User: The target is a polyketide cyclase from Bacteroidota.

Target sequence: MKTIKSIVLAVLLLTGVSVSTNAQNMDAKMIHSKEINKSADEVWRVLRKMDDIDKYSSSIAKVDWEGNKGIGGIRVCWTPDGKGYFKERIVGFDDANRSYTYSLLEGAPVKGMINTFKVVDIGYNKSKIVWWTNYEEFVKNPNMTKDQFHGFMKMNVTEMADKVASAAKASK

Starting minibinder sequence: MISEADLMFLIQKEVSEEITGKEIEDSDVFRVVLKIMANPELREKFNKRFKELEKEVYEYLKKL

A model of the two together, with the target as the first chain:
């Protein structure tokens, strides 16, 4: 069956050299990065607009806020069918280091989930968007397995990073 | 070295391509999977096929 051979071949081809990440994400349950041929400031100007996350994720059609539109506030992300949501408290925002951190309060089968976006300057008008997550517990449920959840996180952040990169403009 | 999340992504991508009969770009996989999961019949097929393929891939990787 060629499907299994195709996946195994992709596994073998993905054994590239990893770029060292900083120490705060060494214990992450999952990390994603994407190099972008745009400056860190240009990418960050897009990513820092936390209200715009509905433009970068197919799972989000609308963003509402409870409280501040910033640290301490809750970003409420509604699914396209209006029946689901993700409630995310903003727990860190660092313009100087081009990062923000949010904790997932409701909307996925996990407890204690904390997620960080960061844009790293890699020189030569290039940057790297990095996303990582930690969580305390996956909650068993009838809708998805832990493995499926990890795959969903990877495919969601892959889309978000690509769309943020596309929305970024060349620096002027 | 492929991570667990990367392996799960590849498996979900392959299952989605089987169900739709189309090659899917990596950045489109989430959108396609969400459409599959919104349809109960396609979701059931996806979940069954995911479990089967996950088992087969891990069994194959043990032999390496």
């Amino acid at each position: 069956m060629k499907t299994i051979k195709s996946i195994v071949l992709a596994v073998l081809l993905l054994t590239g050299v990893s770029v060292s990440t900083n120490a705060q994400n060494m214990d992450a349950k999952m990390i994603h990065s994407k190099e972008i041929n745009k400056s860190a400031d240009e990418v960050w100007r897009v990513l820092r607009k936390m209200d715009d996350i509905d433009k970068y994720s197919s799972s989000i059609a609308k963003v509402d806020w409870e409280g501040n539109k910033g640290i301490g506030g809750i970003r409420v992300c509604w699914t396209p069918d209006g029946k689901g949501y993700f409630k995310e408290r903003i727990v860190g925002f660092d313009d100087a280091n081009r990062s923000y951190t949010y904790s997932l309060l409701e909307g996925a089968p996990v407890k204690g989930m904390i997620n960080t976006f960061k844009v790293v300057d890699i020189g030569y008008n290039k940057s790297k968007i990095v996303w990582w997550t930690n969580y305390e517990e996956f909650v068993k449920n009838p809708n998805m397995t832990k493995d499926q959840f990890h795959g969903f996180m990877k495919m969601n952040v892959t889309e978000m990073a690509d769309k943020v990169a596309s929305a970024a403009k060349a620096s002027k | 070295m492929i991570s667990e999340a990367d392996l799960m992504f590849l498996i979900q991508k392959e299952v989605s391509e089987e169900i739709t009969g189309k090659e899917i770009e990596d950045s489109d996989v989430f959108r396609v999977v969400l459409k599959i999961m919104a349809n109960p019949e396609l979701r059931e097929k996806f979940n069954k096929r995911f479990k089967e393929l996950e088992k087969e891939v891990y069994e194959y990787l043990k032999k390496l």

All structures here are computer models, and the effects on binding are predicted from them rather than measured.

The binder's Phe50, in helix 3, rests against the target's Asp147 and Gln148. In what direction, if any, would F50H move binding?

Reply: Sharply downward, by prediction. The variant has no reliable docked arrangement, so its contacts are unknown. Histidine is smaller and more polar than phenylalanine, and probably covers this part of the target helix less well.

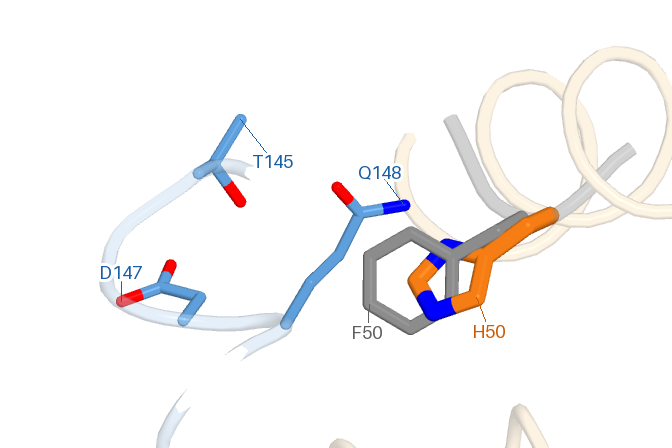
F50H beside the target's Thr145, Asp147 and Gln148, with the old side chain gray, the new one orange and target residues blue. Here and below, any dashes link polar atoms that lie close in one sampled model; some don't hold up in repeat predictions, and the text doesn't count them.

User: Leu7, in binder helix 1, only grazes the target's Ile7 and Val11. Does L7K bring about stronger binding than that of the working design?

Reply: No, predicted binding weakens greatly, and the binder cannot be placed with confidence. Both target neighbours are hydrophobic, so a charge may be costly here even though the original contact is light.

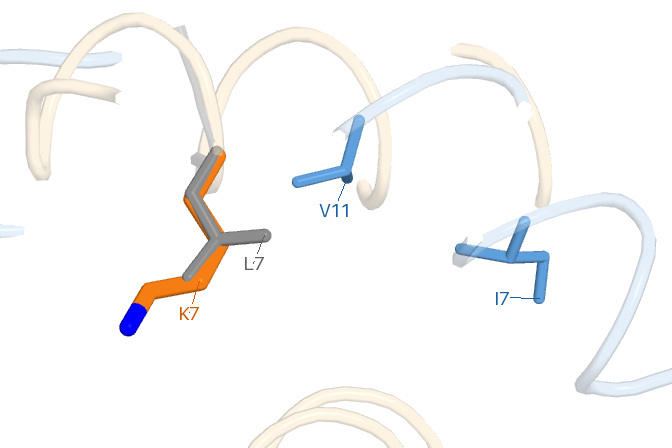
L7K with the target's Ile7 and Val11.

User: Glu54, in binder helix 3, touches the target's Asp147, putting two negative charges close together. What does E54W do to binding?

Reply: It is predicted to weaken binding severely. No dependable complex emerges. Tryptophan removes the like-charge pairing, but its bulky ring may be harder to accommodate than the repulsion it relieves.

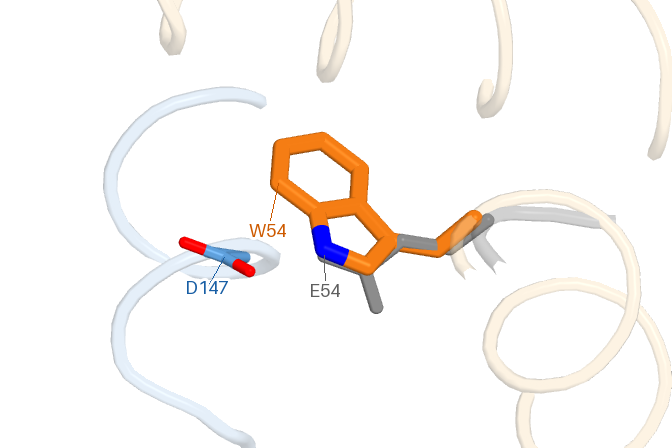
E54W laid onto the working design's pose, near the target's Asp147.

User: Glu56, also in binder helix 3, lies against the target's Ile4. Would E56D count as an affinity-maturing substitution?

Reply: No, computed affinity erodes badly, and the binder's position becomes uncertain. Aspartate keeps the charge but is one methylene shorter and less suited to a helix, so lost reach or helix stability could be responsible.

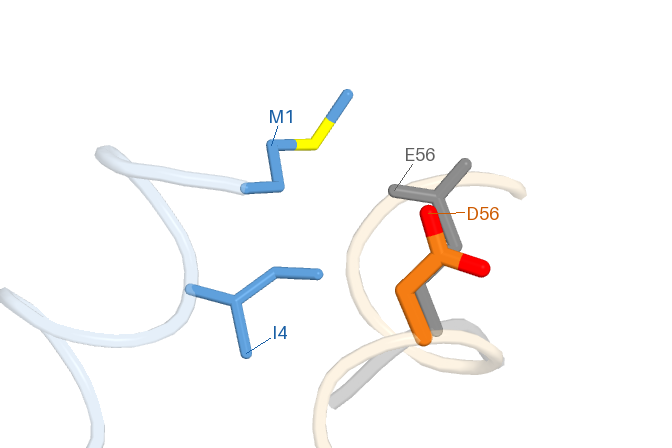
E56D with the target's Met1 and Ile4.

User: Phe30, in binder helix 2, contacts the target's Ser59, Met155, Asn156 and Glu159. Does F30Y make the binder stick better?

Reply: No, binding is expected to be far worse, with no trustworthy bound structure. Tyrosine adds only a hydroxyl, which suggests that this site has little tolerance for extra length or polarity.

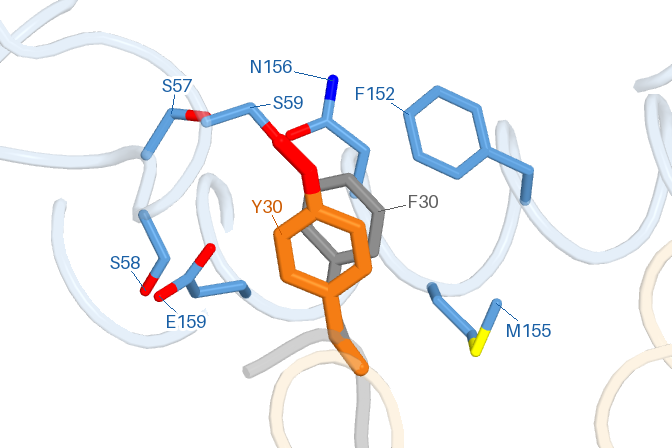
F30Y among the target's Ser59, Met155, Asn156 and Glu159.

User: A turn further along binder helix 2, Leu34 leans on the target's loop residues Ser58 and Ser59. Does L34Q weaken binding?

Reply: Yes, drastically in the prediction, which leaves the docking unresolved. Glutamine could in principle hydrogen-bond to serines, but leucine's compact nonpolar surface seems to matter more against this loop.

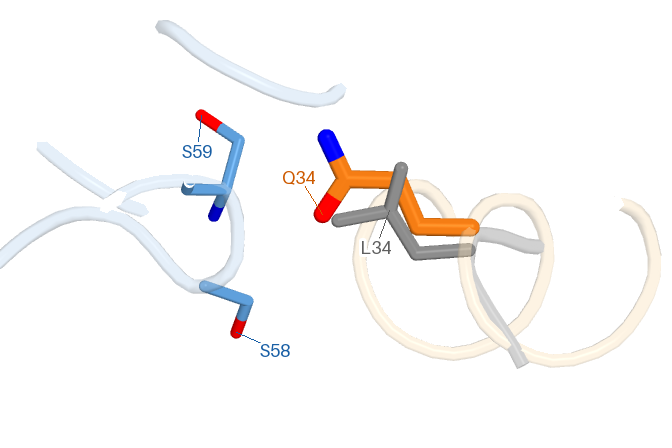
L34Q overlaid on the working design's pose, by the target's Ser58 and Ser59.

User: Ser27, in binder helix 2, meets the target's Asp162. Which way, if any, would S27N move binding?

Reply: Modelled binding falls steeply. There is no convincing complex to inspect, but the larger amide may not fit where serine's short side chain approaches the target.

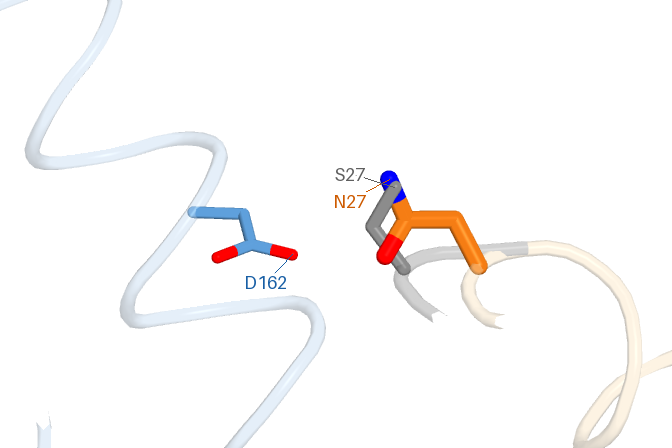
S27N next to the target's Asp162.

User: Ala5, in binder helix 1, sits against Met30 on a target strand. Does A5H give stronger binding than the working design has?

Reply: No, predicted binding is much weaker, and the variant finds no clear placement. Alanine lets a helix approach its partner closely, and an imidazole ring plausibly crowds that space.

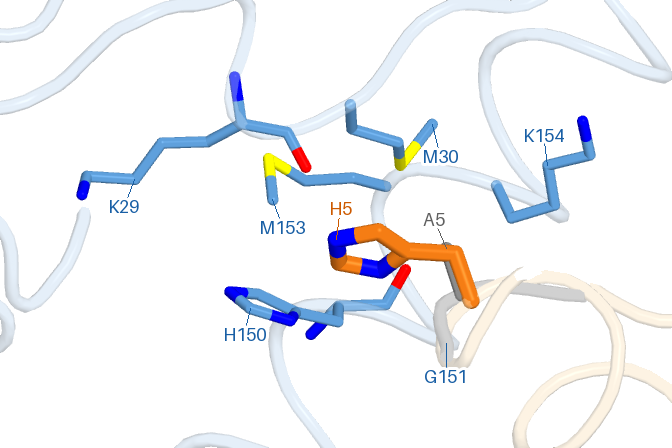
A5H laid onto the working design's pose, near the target's Met30, His150 and Lys154.

User: Back at the binder's Phe30, with its contacts to the target's Ser59, Met155, Asn156 and Glu159, what does F30S do to binding?

Reply: It greatly weakens computed binding, leaving no reliable view of the contacts. Serine gives up most of the nonpolar surface. Taken with tyrosine, this suggests that a hydroxyl-bearing side chain suits the site poorly, whether large or small.

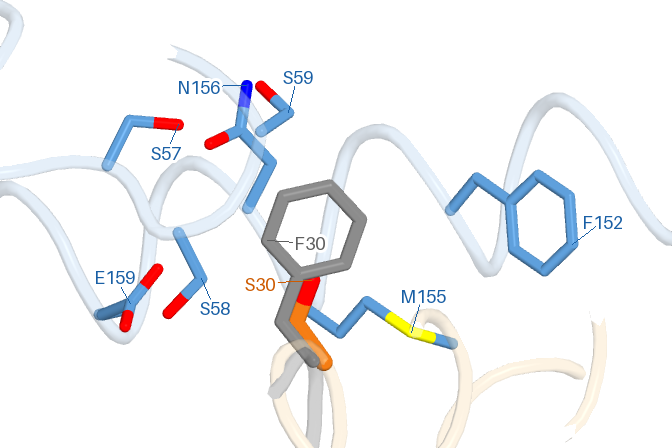
F30S overlaid on the working design's pose, among the target's Ser59, Met155, Asn156 and Glu159.

User: Gln12, in binder helix 1, hydrogen-bonds to the backbone of the target's Gln148 and touches its Gly151, Phe152 and Met155. Would Q12L mature affinity?

Reply: No, a large loss of affinity is predicted, and the bound arrangement is uncertain. Leucine's side chain cannot make that hydrogen bond, and the site may need both the shape and the neutral polar tip of glutamine.

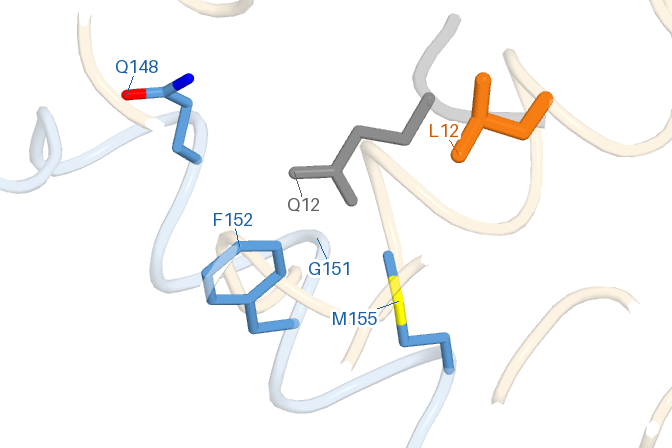
Q12L laid onto the working design's pose, with the target's Gln148, Gly151, Phe152 and Met155.

User: The binder's Phe30 still faces the target's Ser59, Met155, Asn156 and Glu159. Does F30L help the binder hold on?

Reply: Yes, predicted binding improves greatly, and F30L enters the working design. Leu30 keeps the target's Met155 and Asn156 as partners and trades Ser59 and Glu159 for Ser58 and Phe152. A smaller, branched hydrophobe apparently nestles here better than an aromatic ring, while supplying the nonpolar bulk that serine lacks.

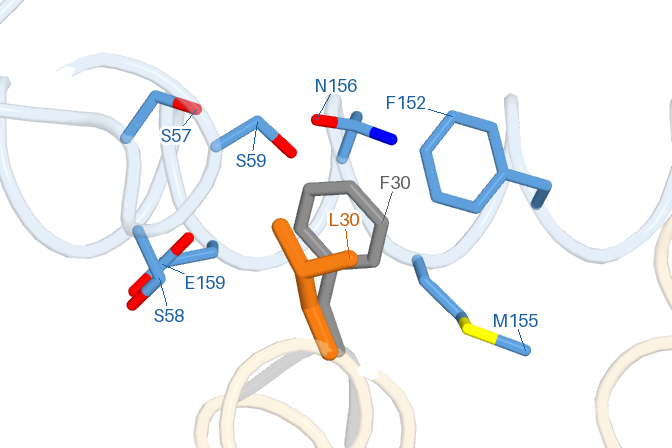
F30L among the target's Ser58, Phe152, Met155 and Asn156.

User: With Leu30 in place, the binder's Leu7 is in faint contact with the target's Ile7 and Val11. Does L7I weaken binding?

Reply: Yes, modelled binding is weaker, so leucine stays. The new isoleucine rests on the target's Val11, and the binder's Leu10 gains contact with target Ala10 and Val11. However, the binder's Gln12 and Asn47 both lose their hydrogen bonds to target Gln148, and binder Glu54 parts from target Asp147. Branching near the backbone may shift the binder, so this position seems sensitive to shape as well as charge.

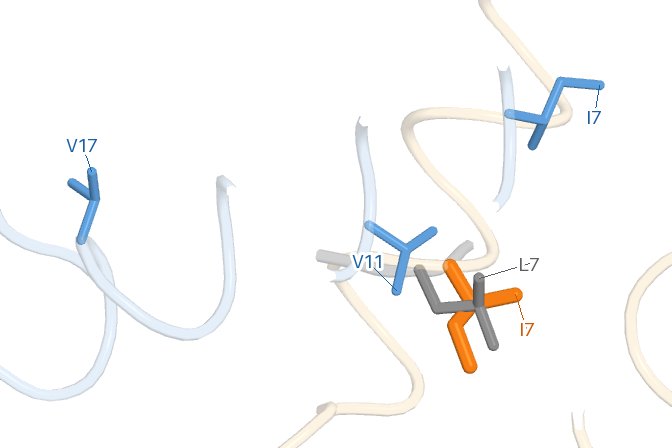
L7I with the target's Ile7, Val11 and Val17.

User: Phe9, in binder helix 1, lies across the target's Lys154 and Met155. In what direction, if any, would F9Y move binding?

Reply: Downward, according to the prediction. Tyr9 touches the same two target residues, so the contacts do not explain the drop. One possibility is the cost of partly burying a hydroxyl.

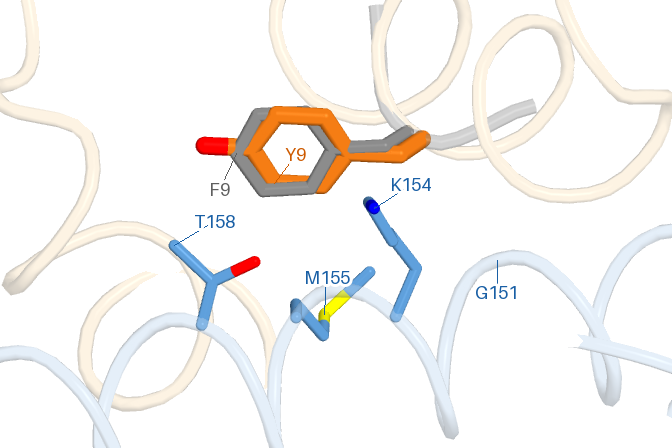
F9Y near the target's Gly151, Lys154, Met155 and Thr158.

User: Arg43, in binder helix 3, has no consistent contact with the target. Does R43W bring about stronger binding than that of the working design?

Reply: Yes, stronger binding is predicted, and R43W is carried forward alongside F30L. Trp43 just brushes the target's Asn143 and Gln148, while elsewhere the binder's Glu18 gains a hydrogen bond to target Thr3. The ring may shelter the rim of the interface, though such light contact leaves the cause uncertain.

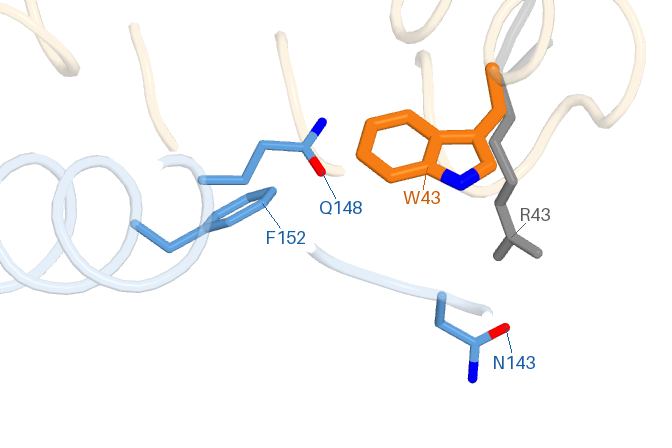
R43W with the target's Asn143, Gln148 and Phe152.

User: Met8, in binder helix 1, presses against the target's Asp147. What does M8I do to binding?

Reply: It weakens predicted binding, so methionine is kept. Ile8 touches the target's Asp147 and also Gly151, but the binder's Phe50 loses its contact with that aspartate. Flexible methionine may share this space more easily than a stiff, branched side chain.

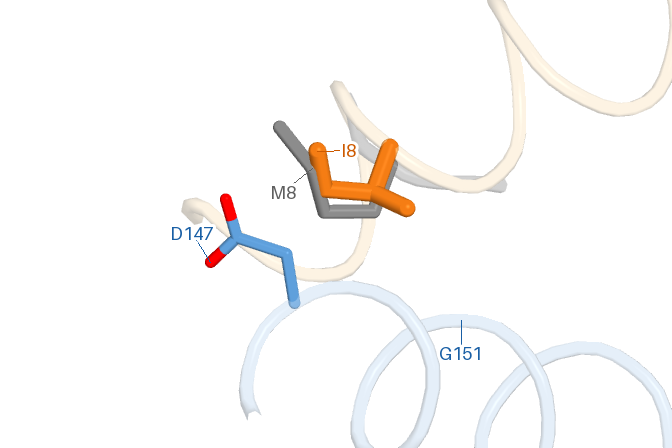
M8I beside the target's Asp147 and Gly151.

User: In the current working design, the binder's Gln12 lies against the target's Gly151 and Met155. Would Q12R be an affinity-maturing substitution?

Reply: No, expected affinity drops sharply, and no credible docking remains. Arginine is longer and charged, and may not fit so near the target helix. Since leucine also fares badly, a neutral polar side chain of moderate size appears to be preferred.

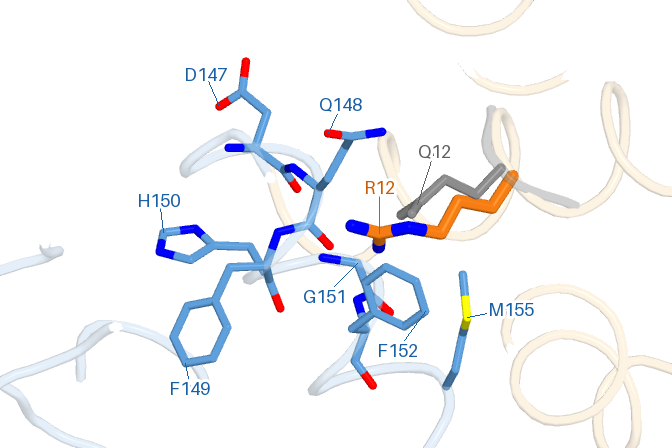
Q12R overlaid on the working design's pose, near the target's Gln148, Gly151, Phe152 and Met155.

User: Val33, in binder helix 2, now touches only Met155 on the target. Does V33F make the binder stick better?

Reply: Yes, computed binding improves, and V33F joins the working design. Phe33 reaches the target's Met144 and Phe152 as well as Met155. Binder Glu14 loses its hydrogen bond to target Thr3, and binder Phe50 its contact with target Asp147. Methionines and aromatic rings pack well together, so fuller coverage of this patch probably outweighs those losses.

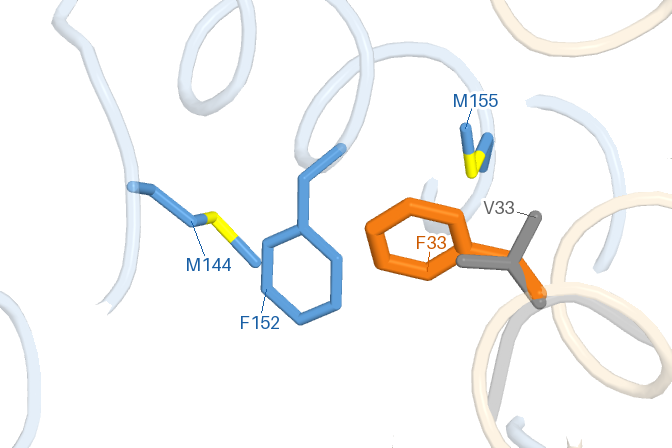
V33F with the target's Met144, Phe152 and Met155.

User: Which design ranks highest overall?

Reply: F30L+R43W+V33F, which is predicted to bind far better than the starting design and has a confidently modelled interface.

Its sequence is: MISEADLMFLIQKEVSEEITGKEIEDSDVLRVFLKIMANPELWEKFNKRFKELEKEVYEYLKKL

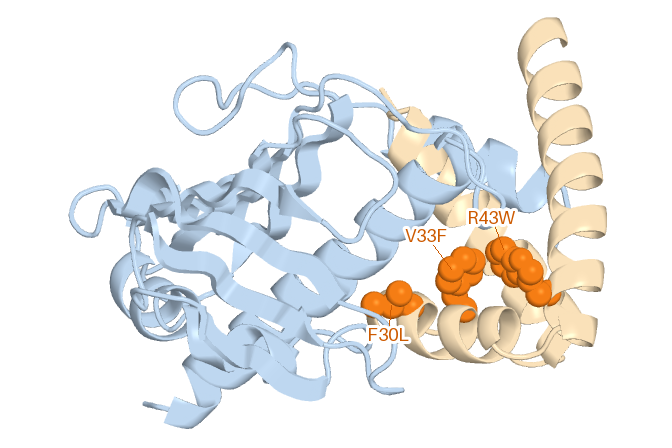
The whole final complex, with the target pale blue, the binder pale orange and the side chains of F30L+R43W+V33F as orange spheres.

User: What does this target want from a binder?

Reply: The predictions favor well-fitted hydrophobic side chains around the target's Phe152 and Met155. Binder helix 2 supplies leucine at 30, the largest single gain, and phenylalanine at 33, which extends to target Met144. They are flanked by a small serine at 27 and by leucine at 34 against the target's serine loop.

In binder helix 1, they favor small alanine at 5, leucine at 7, flexible methionine at 8, phenylalanine at 9 and glutamine at 12. That glutamine and the binder's Asn47 both hydrogen-bond to target Gln148 in the final model. In binder helix 3, they favor tryptophan at 43, phenylalanine at 50 and glutamate at 54 and 56. The binder's Leu53, Val57, Tyr60 and Leu61 cover the target's hydrophobic Ile4, Ile7 and Val8, though no variant tests them.

On the binder, the predictions argue against hydroxyls at 9 and 30, positive charge at 7 and 12, leucine at 12, and branching near the backbone at 7 and 8. They also disfavor extra bulk at 5, 27 and 54, more polar replacements at 34 and 50, and a shorter side chain at 56.